Student: The target is a bacterial YbjN domain-containing protein, possibly just one domain of it, and the binder is a nanobody.

Target sequence: MRTTQDIENYLTQLGADYKVIKEGLWMVNLKDVDIDNLVISYVPPLVVFRINLMPVPEKRREEFFKRLLELNAMEMIHGAYGLEGDKIVLIDTLQVENLDLNEIQASIEALYFAVSHHFQELTAYLK

Starting nanobody: EVQLVESGGGLVQPGGSLRLSCAASGRTFSIVGAGWFRQAPGKGRELVASISLVLAYTYYPDSVEGRFTISRDNAKRMVYLQMNSLRAEDTAVYYCAARSVYRKVGEYDYWGQGTQVTVSS

Predicted starting complex, target first:
Amino acid sequence: MRTTQDIENYLTQLGADYKVIKEGLWMVNLKDVDIDNLVISYVPPLVVFRINLMPVPEKRREEFFKRLLELNAMEMIHGAYGLEGDKIVLIDTLQVENLDLNEIQASIEALYFAVSHHFQELTAYLK
Amino acid sequence: EVQLVESGGGLVQPGGSLRLSCAASGRTFSIVGAGWFRQAPGKGRELVASISLVLAYTYYPDSVEGRFTISRDNAKRMVYLQMNSLRAEDTAVYYCAARSVYRKVGEYDYWGQGTQVTVSS
Repeated sequence: MRTTQDIENYLTQLGADYKVIKEGLWMVNLKDVDIDNLVISYVPPLVVFRINLMPVPEKRREEFFKRLLELNAMEMIHGAYGLEGDKIVLIDTLQVENLDLNEIQASIEALYFAVSHHFQELTAYLK
Repeated sequence: EVQLVESGGGLVQPGGSLRLSCAASGRTFSIVGAGWFRQAPGKGRELVASISLVLAYTYYPDSVEGRFTISRDNAKRMVYLQMNSLRAEDTAVYYCAARSVYRKVGEYDYWGQGTQVTVSS
């Protein structure tokens, strides 16, 4: 089973721009995406990747939520969009057991891909 | 789909340097990683450098670490391999490879046709 130090070593090996918030909680800066930081949480038996993406729009909520469900079904490599209070989040989870460098890299790459492809469309609803 | 074209190969003396370039064209929006592989006559294809285009994380096997440097220019859709302190055993065809987000790290979807590097005195 991987430890918090193993996860931190992986982030360092990947050259991730991260800060240790506290043991088992890291904030990663994705330079090509201005809108949010990626938070990684060590919550055995899981490691949770979370991006706070945007607030829930005030208008066209039904259309917006339908679109998020369509994106989840058709365009997500890893993870899914979700609703947490009044915020839209993007979440992916990995199992701690036998977690390796490649799995962390793949999750980060997939979340980056999703944000980079969907951001403009989704934030247009904030107008 | 995605097309990769290598350039910069050639003949060089031991201890010399070459810089290889890989130009990507086509539908590159899903590409998240790149690598350089080489294949000497009668041998299998081996990785000599890889890079995450998202994290800029690079990897090199021991045989080339310290001598080879992979880099990228995402805006120009270019990946480069700087090869220094070349040795005779570096003689091979060098291939650029690209990985889409749909493949596992370490697997590659697209390949160039290769460029010959020959290190000879």

Numbering each chain sequentially, without an antibody scheme, where is the site?

Tutor: It covers a helical stretch of the target from L101 to H117, the helix end and loop at Q13 to A16, and loop residues I77 and H78. Every structure and outcome here is computed from models of the complex, not measured.

Student: The first round swaps binder residues: S52A, V54G, R99V and Y102F. Keep, cut, or indifferent?

Tutor: Cut; predicted binding is far worse, with no reliable pose. Originally, binder S52 hydrogen-bonds to target E109, V54 rests against E109 and Y112, R99 forms a salt bridge with E109, and Y102 touches I77. Stripping that carboxylate of both polar partners is a plausible cause.

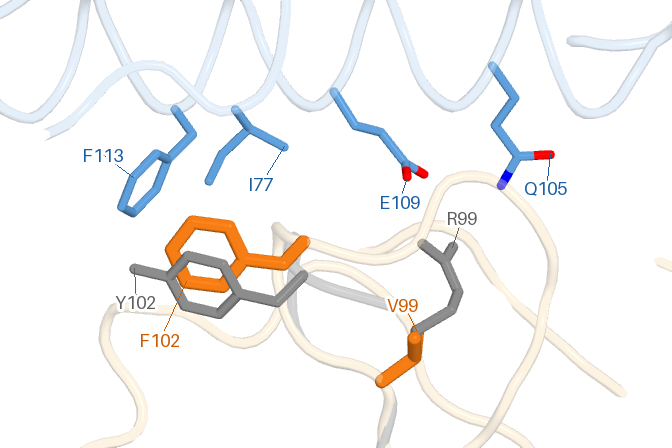
Y102F and R99V overlaid on the earlier pose near target I77, E109 and F113, with old side chains gray, new ones orange and target residues blue. Each close-up shows one of several predicted models, with close polar atoms joined by dashes; the text follows the consensus of the predictions, so the two can differ.

Student: How would binding shift with A56P, Y102N and V105P?

Tutor: It would probably strengthen, making this the current lead. Binder P56 gains contact with target G15, and P105 adds A106 to its contacts with target N102 and Q105. Binder N102 still touches I77. Prolines may usefully stiffen the loops, though no swap is isolated.

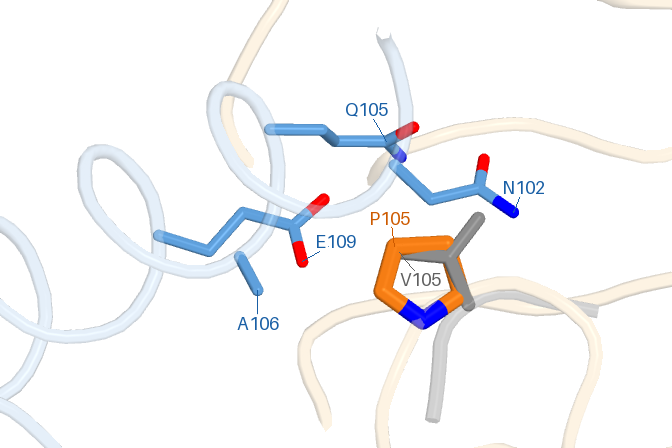
V105P beside target N102, Q105 and A106.

Student: Tag F29D, A34F, V101P and G106D: better, worse, or tie?

Tutor: Better, as predicted, so all carry forward. Binder 29 trades aromatic packing on target F113 and H117 for a backbone hydrogen bond to H117, while binder V32 picks up F113. Binder P101 covers target A110 and F113 as valine did, and F34 and D106 make no steady contact. The contacts don't clearly explain the gain.

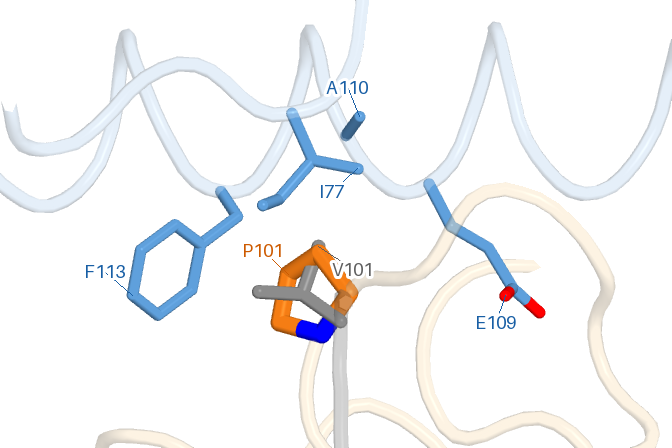
V101P beside target A110 and F113.

Student: Do S30F, V32H, P56T and N102I make a weaker or stronger partner?

Tutor: Much weaker, the prediction says, with no trustworthy pose. In the current lead, binder V32 lies against target E109 and F113, so a larger, polar histidine may not fit. But binder S30, which grazes F113 and H117, grows too, P56 is replaced beside G15, and N102's backbone hydrogen bond to H78 is at risk.

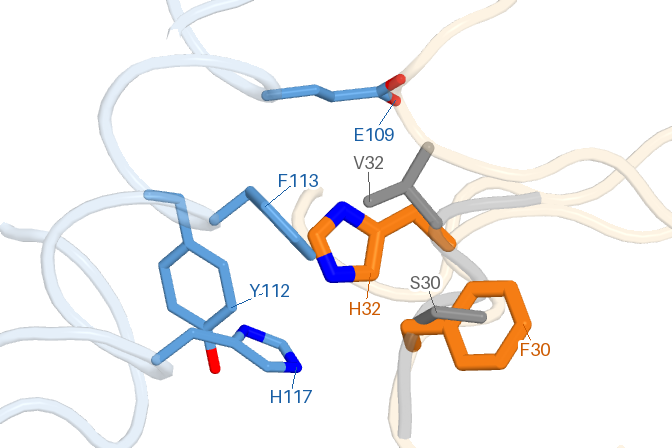
V32H and S30F near target E109, F113 and H117.

Student: Label P56A, P101V, N102Y and P105V: gain, loss, or neutral?

Tutor: A large predicted loss. These restore starting residues. Binder 56 lets go of target G15, binder 102 exchanges its H78 hydrogen bond for packing on I77, and V32 loses F113. Both valines still touch the target, so the prolines may contribute loop shape more than contact.

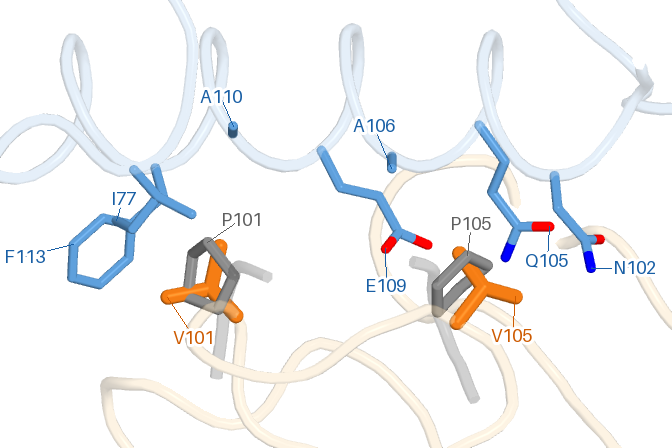
P105V and P101V near target I77, Q105, A106 and F113.

Student: Your call on I31V and P105T?

Tutor: Keep; predicted binding improves, giving a new current lead. Binder 31 has no steady contact either way. Binder T105 retains target N102 and Q105 and adds A106, while binder K104 now meets E103. A small, polar threonine plausibly suits those amide neighbors, and proline is evidently not essential there.

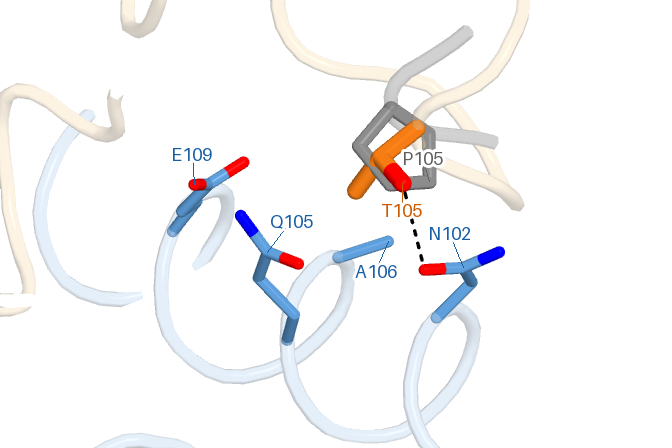
P105T beside target N102, Q105 and A106.

Student: What would Y57N, R99L and R103A do to binding?

Tutor: It would likely weaken greatly, and no dependable pose emerges. Binder Y57 had spanned target Q13, L14, L101 and Q105, and R103 had leaned on H78. Both shrink, and leucine cannot replace R99's salt bridge to target E109.

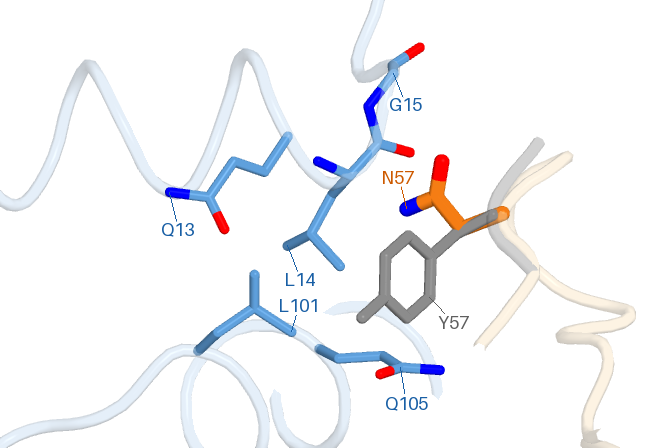
Y57N overlaid on the earlier pose near target Q13, L14, L101 and Q105.

Student: Better, worse, or tie for S30T, V32I, Y57N and K104R?

Tutor: Worse, by prediction. Binder 30 and 32 keep their contacts. Binder N57 stays against target L14 and hydrogen-bonds to its backbone and to Q105, but loses Q13 and L101. Binder 104 trades packing on target E103 for a salt bridge to D100, and P101 loses A110. The new polar bonds apparently don't repay the lost packing.

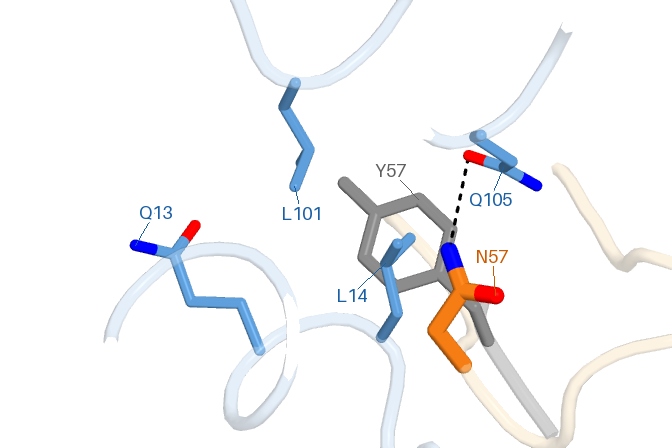
Y57N among target Q13, L14, L101 and Q105.

Student: Weaker or stronger with D29E, L55I, Y57Q and R99Y?

Tutor: Far weaker in the model, which finds no convincing pose. Binder L55 had nestled among target L14, A16, Q105 and I108, where isoleucine's branching may fit poorly. Binder 29 lengthens beside H117, and Y57's ring and R99's charge both go, so blame is hard to assign.

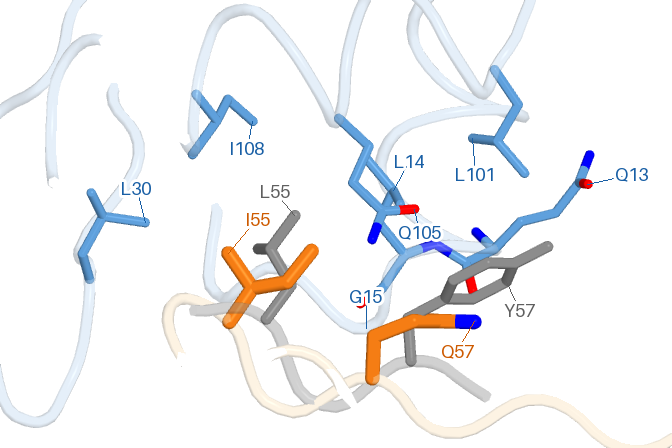
L55I and Y57Q near target L14, L101, Q105 and I108.

Student: Gain, loss, or neutral for D29E, L55R, P56L and Y57V?

Tutor: A large computed loss, with the pose uncertain although binder R99 remains. Arginine brings charge to L55's mostly hydrophobic patch, and its neighbors give up the proline at target G15 and the ring over L14. This CDR2 stretch probably matters in its own right.

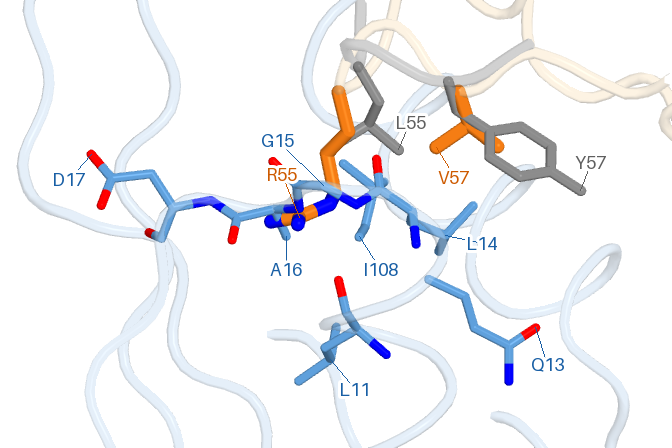
L55R and Y57V overlaid on the earlier pose near target L14, G15, A16 and I108.

Student: Keep or cut D29T, S30Y and R99P?

Tutor: Cut; predicted binding falls sharply. Binder T29 keeps the backbone bond to target H117, and Y30 adds hydrogen bonds to E75 and the M74 backbone. But binder P99 abandons E109, P101 loses A110 and F113, and N102 loses H78. Proline may both remove the salt bridge and distort CDR3, outweighing gains at the edge.

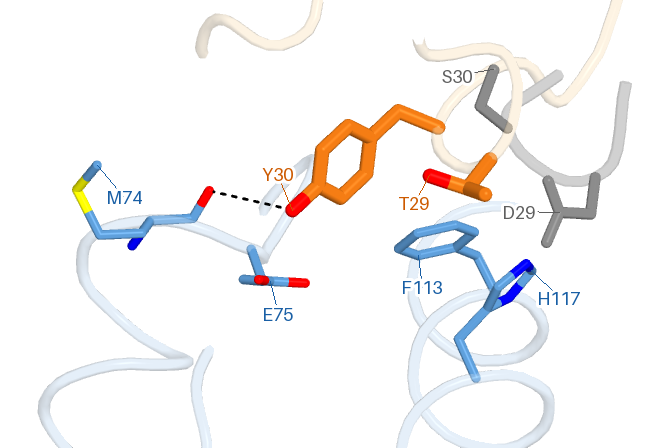
S30Y and D29T near target M74, E75, F113 and H117.

Student: How would binding shift with V54D and L55W?

Tutor: It would likely weaken a great deal, and the pose becomes unreliable. Binder V54 had packed against target E109 and Y112, so aspartate puts negative charge beside negative charge. Tryptophan may also overfill L55's place by target L14 and I108.

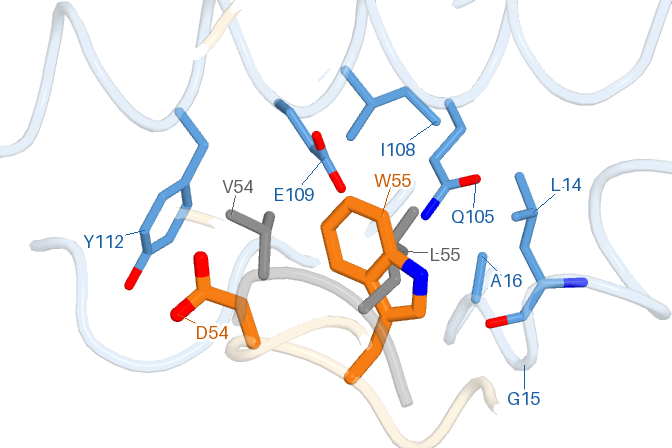
L55W and V54D near target L14, I108, E109 and Y112.

Student: How do you tag D29A, Y57H, P101V and N102L?

Tutor: Far worse, as modelled. Binder A29 still bonds to target H117, consistent with a backbone interaction, and V101 keeps A110 and F113. Binder H57 touches L14 and hydrogen-bonds to the Q13 backbone, but loses L101 and Q105. Binder L102 only brushes H78 and A106, with no hydrogen bond. Those two losses are the likelier causes.

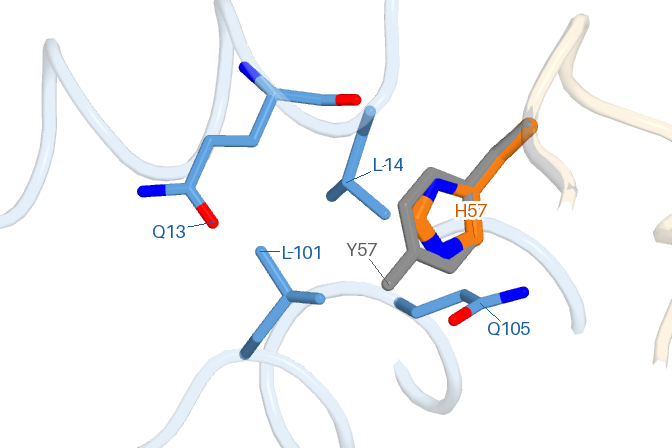
Y57H among target Q13, L14, L101 and Q105.

Student: Is the variant with L55F and S100T a weaker or stronger partner?

Tutor: Weaker, the prediction suggests. Binder F55 touches the same target residues as leucine, and position 100 has no steady contact either way. Elsewhere, binder D29 and S30 gain contacts with target H117 and F113, but V32 loses F113 and N102 loses its H78 bond. The bulkier ring may nudge the binder out of place.

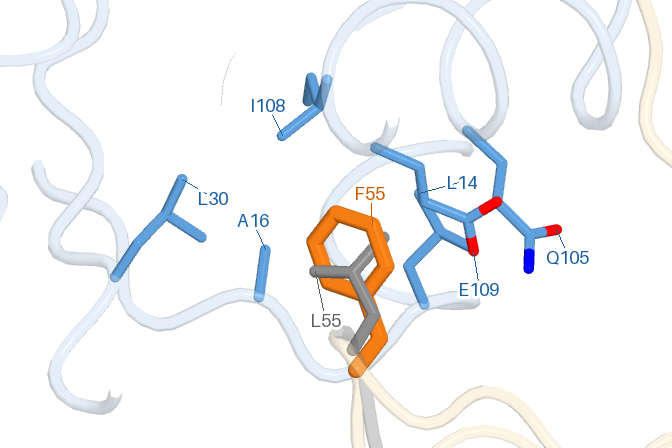
L55F among target L14, A16, Q105 and I108.

Student: And your label for P56A, P101V, N102Y and T105V?

Tutor: A large predicted loss. Both valines keep their predecessors' contacts, and binder V101 adds target I77. Yet binder A56 only skims L14 and G15, Y102 trades the H78 bond for I77, V32 loses F113 and K104 loses E103. This echoes round five, supporting the replaced residues as a group.

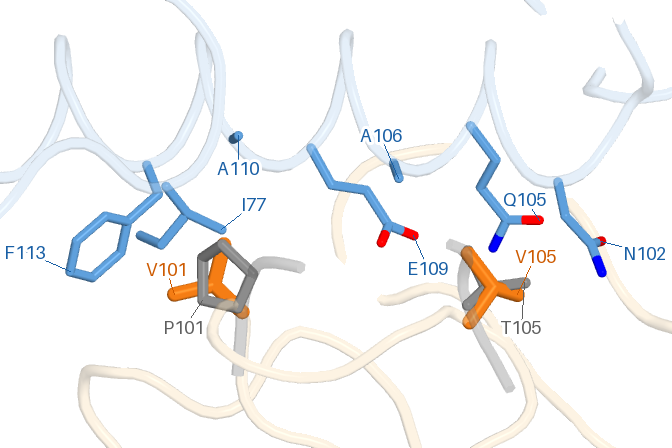
T105V and P101V near target I77, Q105, A106 and F113.

Student: Which design comes out best overall?

Tutor: Round six's, carrying F29D, I31V, A34F, A56P, V101P, Y102N, V105T and G106D. Its predicted binding is far better than the start's, and its modelled interface is confident.

Final nanobody: EVQLVESGGGLVQPGGSLRLSCAASGRTDSVVGFGWFRQAPGKGRELVASISLVLPYTYYPDSVEGRFTISRDNAKRMVYLQMNSLRAEDTAVYYCAARSPNRKTDEYDYWGQGTQVTVSS

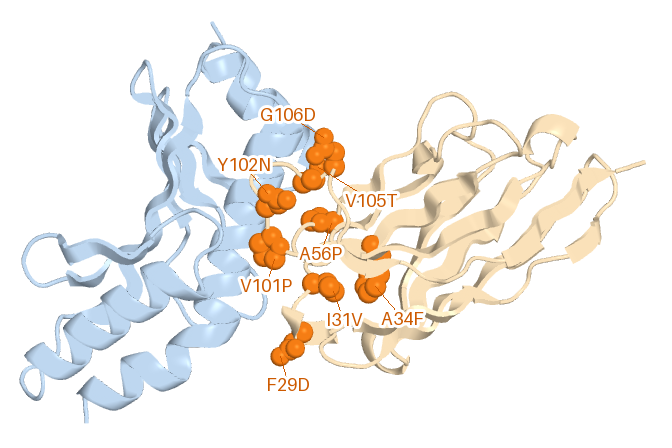
The final complex, with target pale blue, binder pale orange and side chains that differ from the start as orange spheres.

Student: So what does this target want?

Tutor: The predictions favor surrounding target E109 with a positive arginine at binder 99, a hydroxyl at 52 and small hydrophobic side chains at 32 and 54. Around target L14, they favor leucine at binder 55, proline at 56 and a broad tyrosine ring at 57. In CDR3, they favor proline at 101 against target A110 and F113, asparagine at 102 by H78, and threonine at 105 by Q105 and A106.

They disfavor losing the salt bridge, placing an acid beside target E109, adding bulk or charge at binder 55, and trading Y57's packing for hydrogen bonds. Because swaps always come in groups, each single-position preference remains an inference.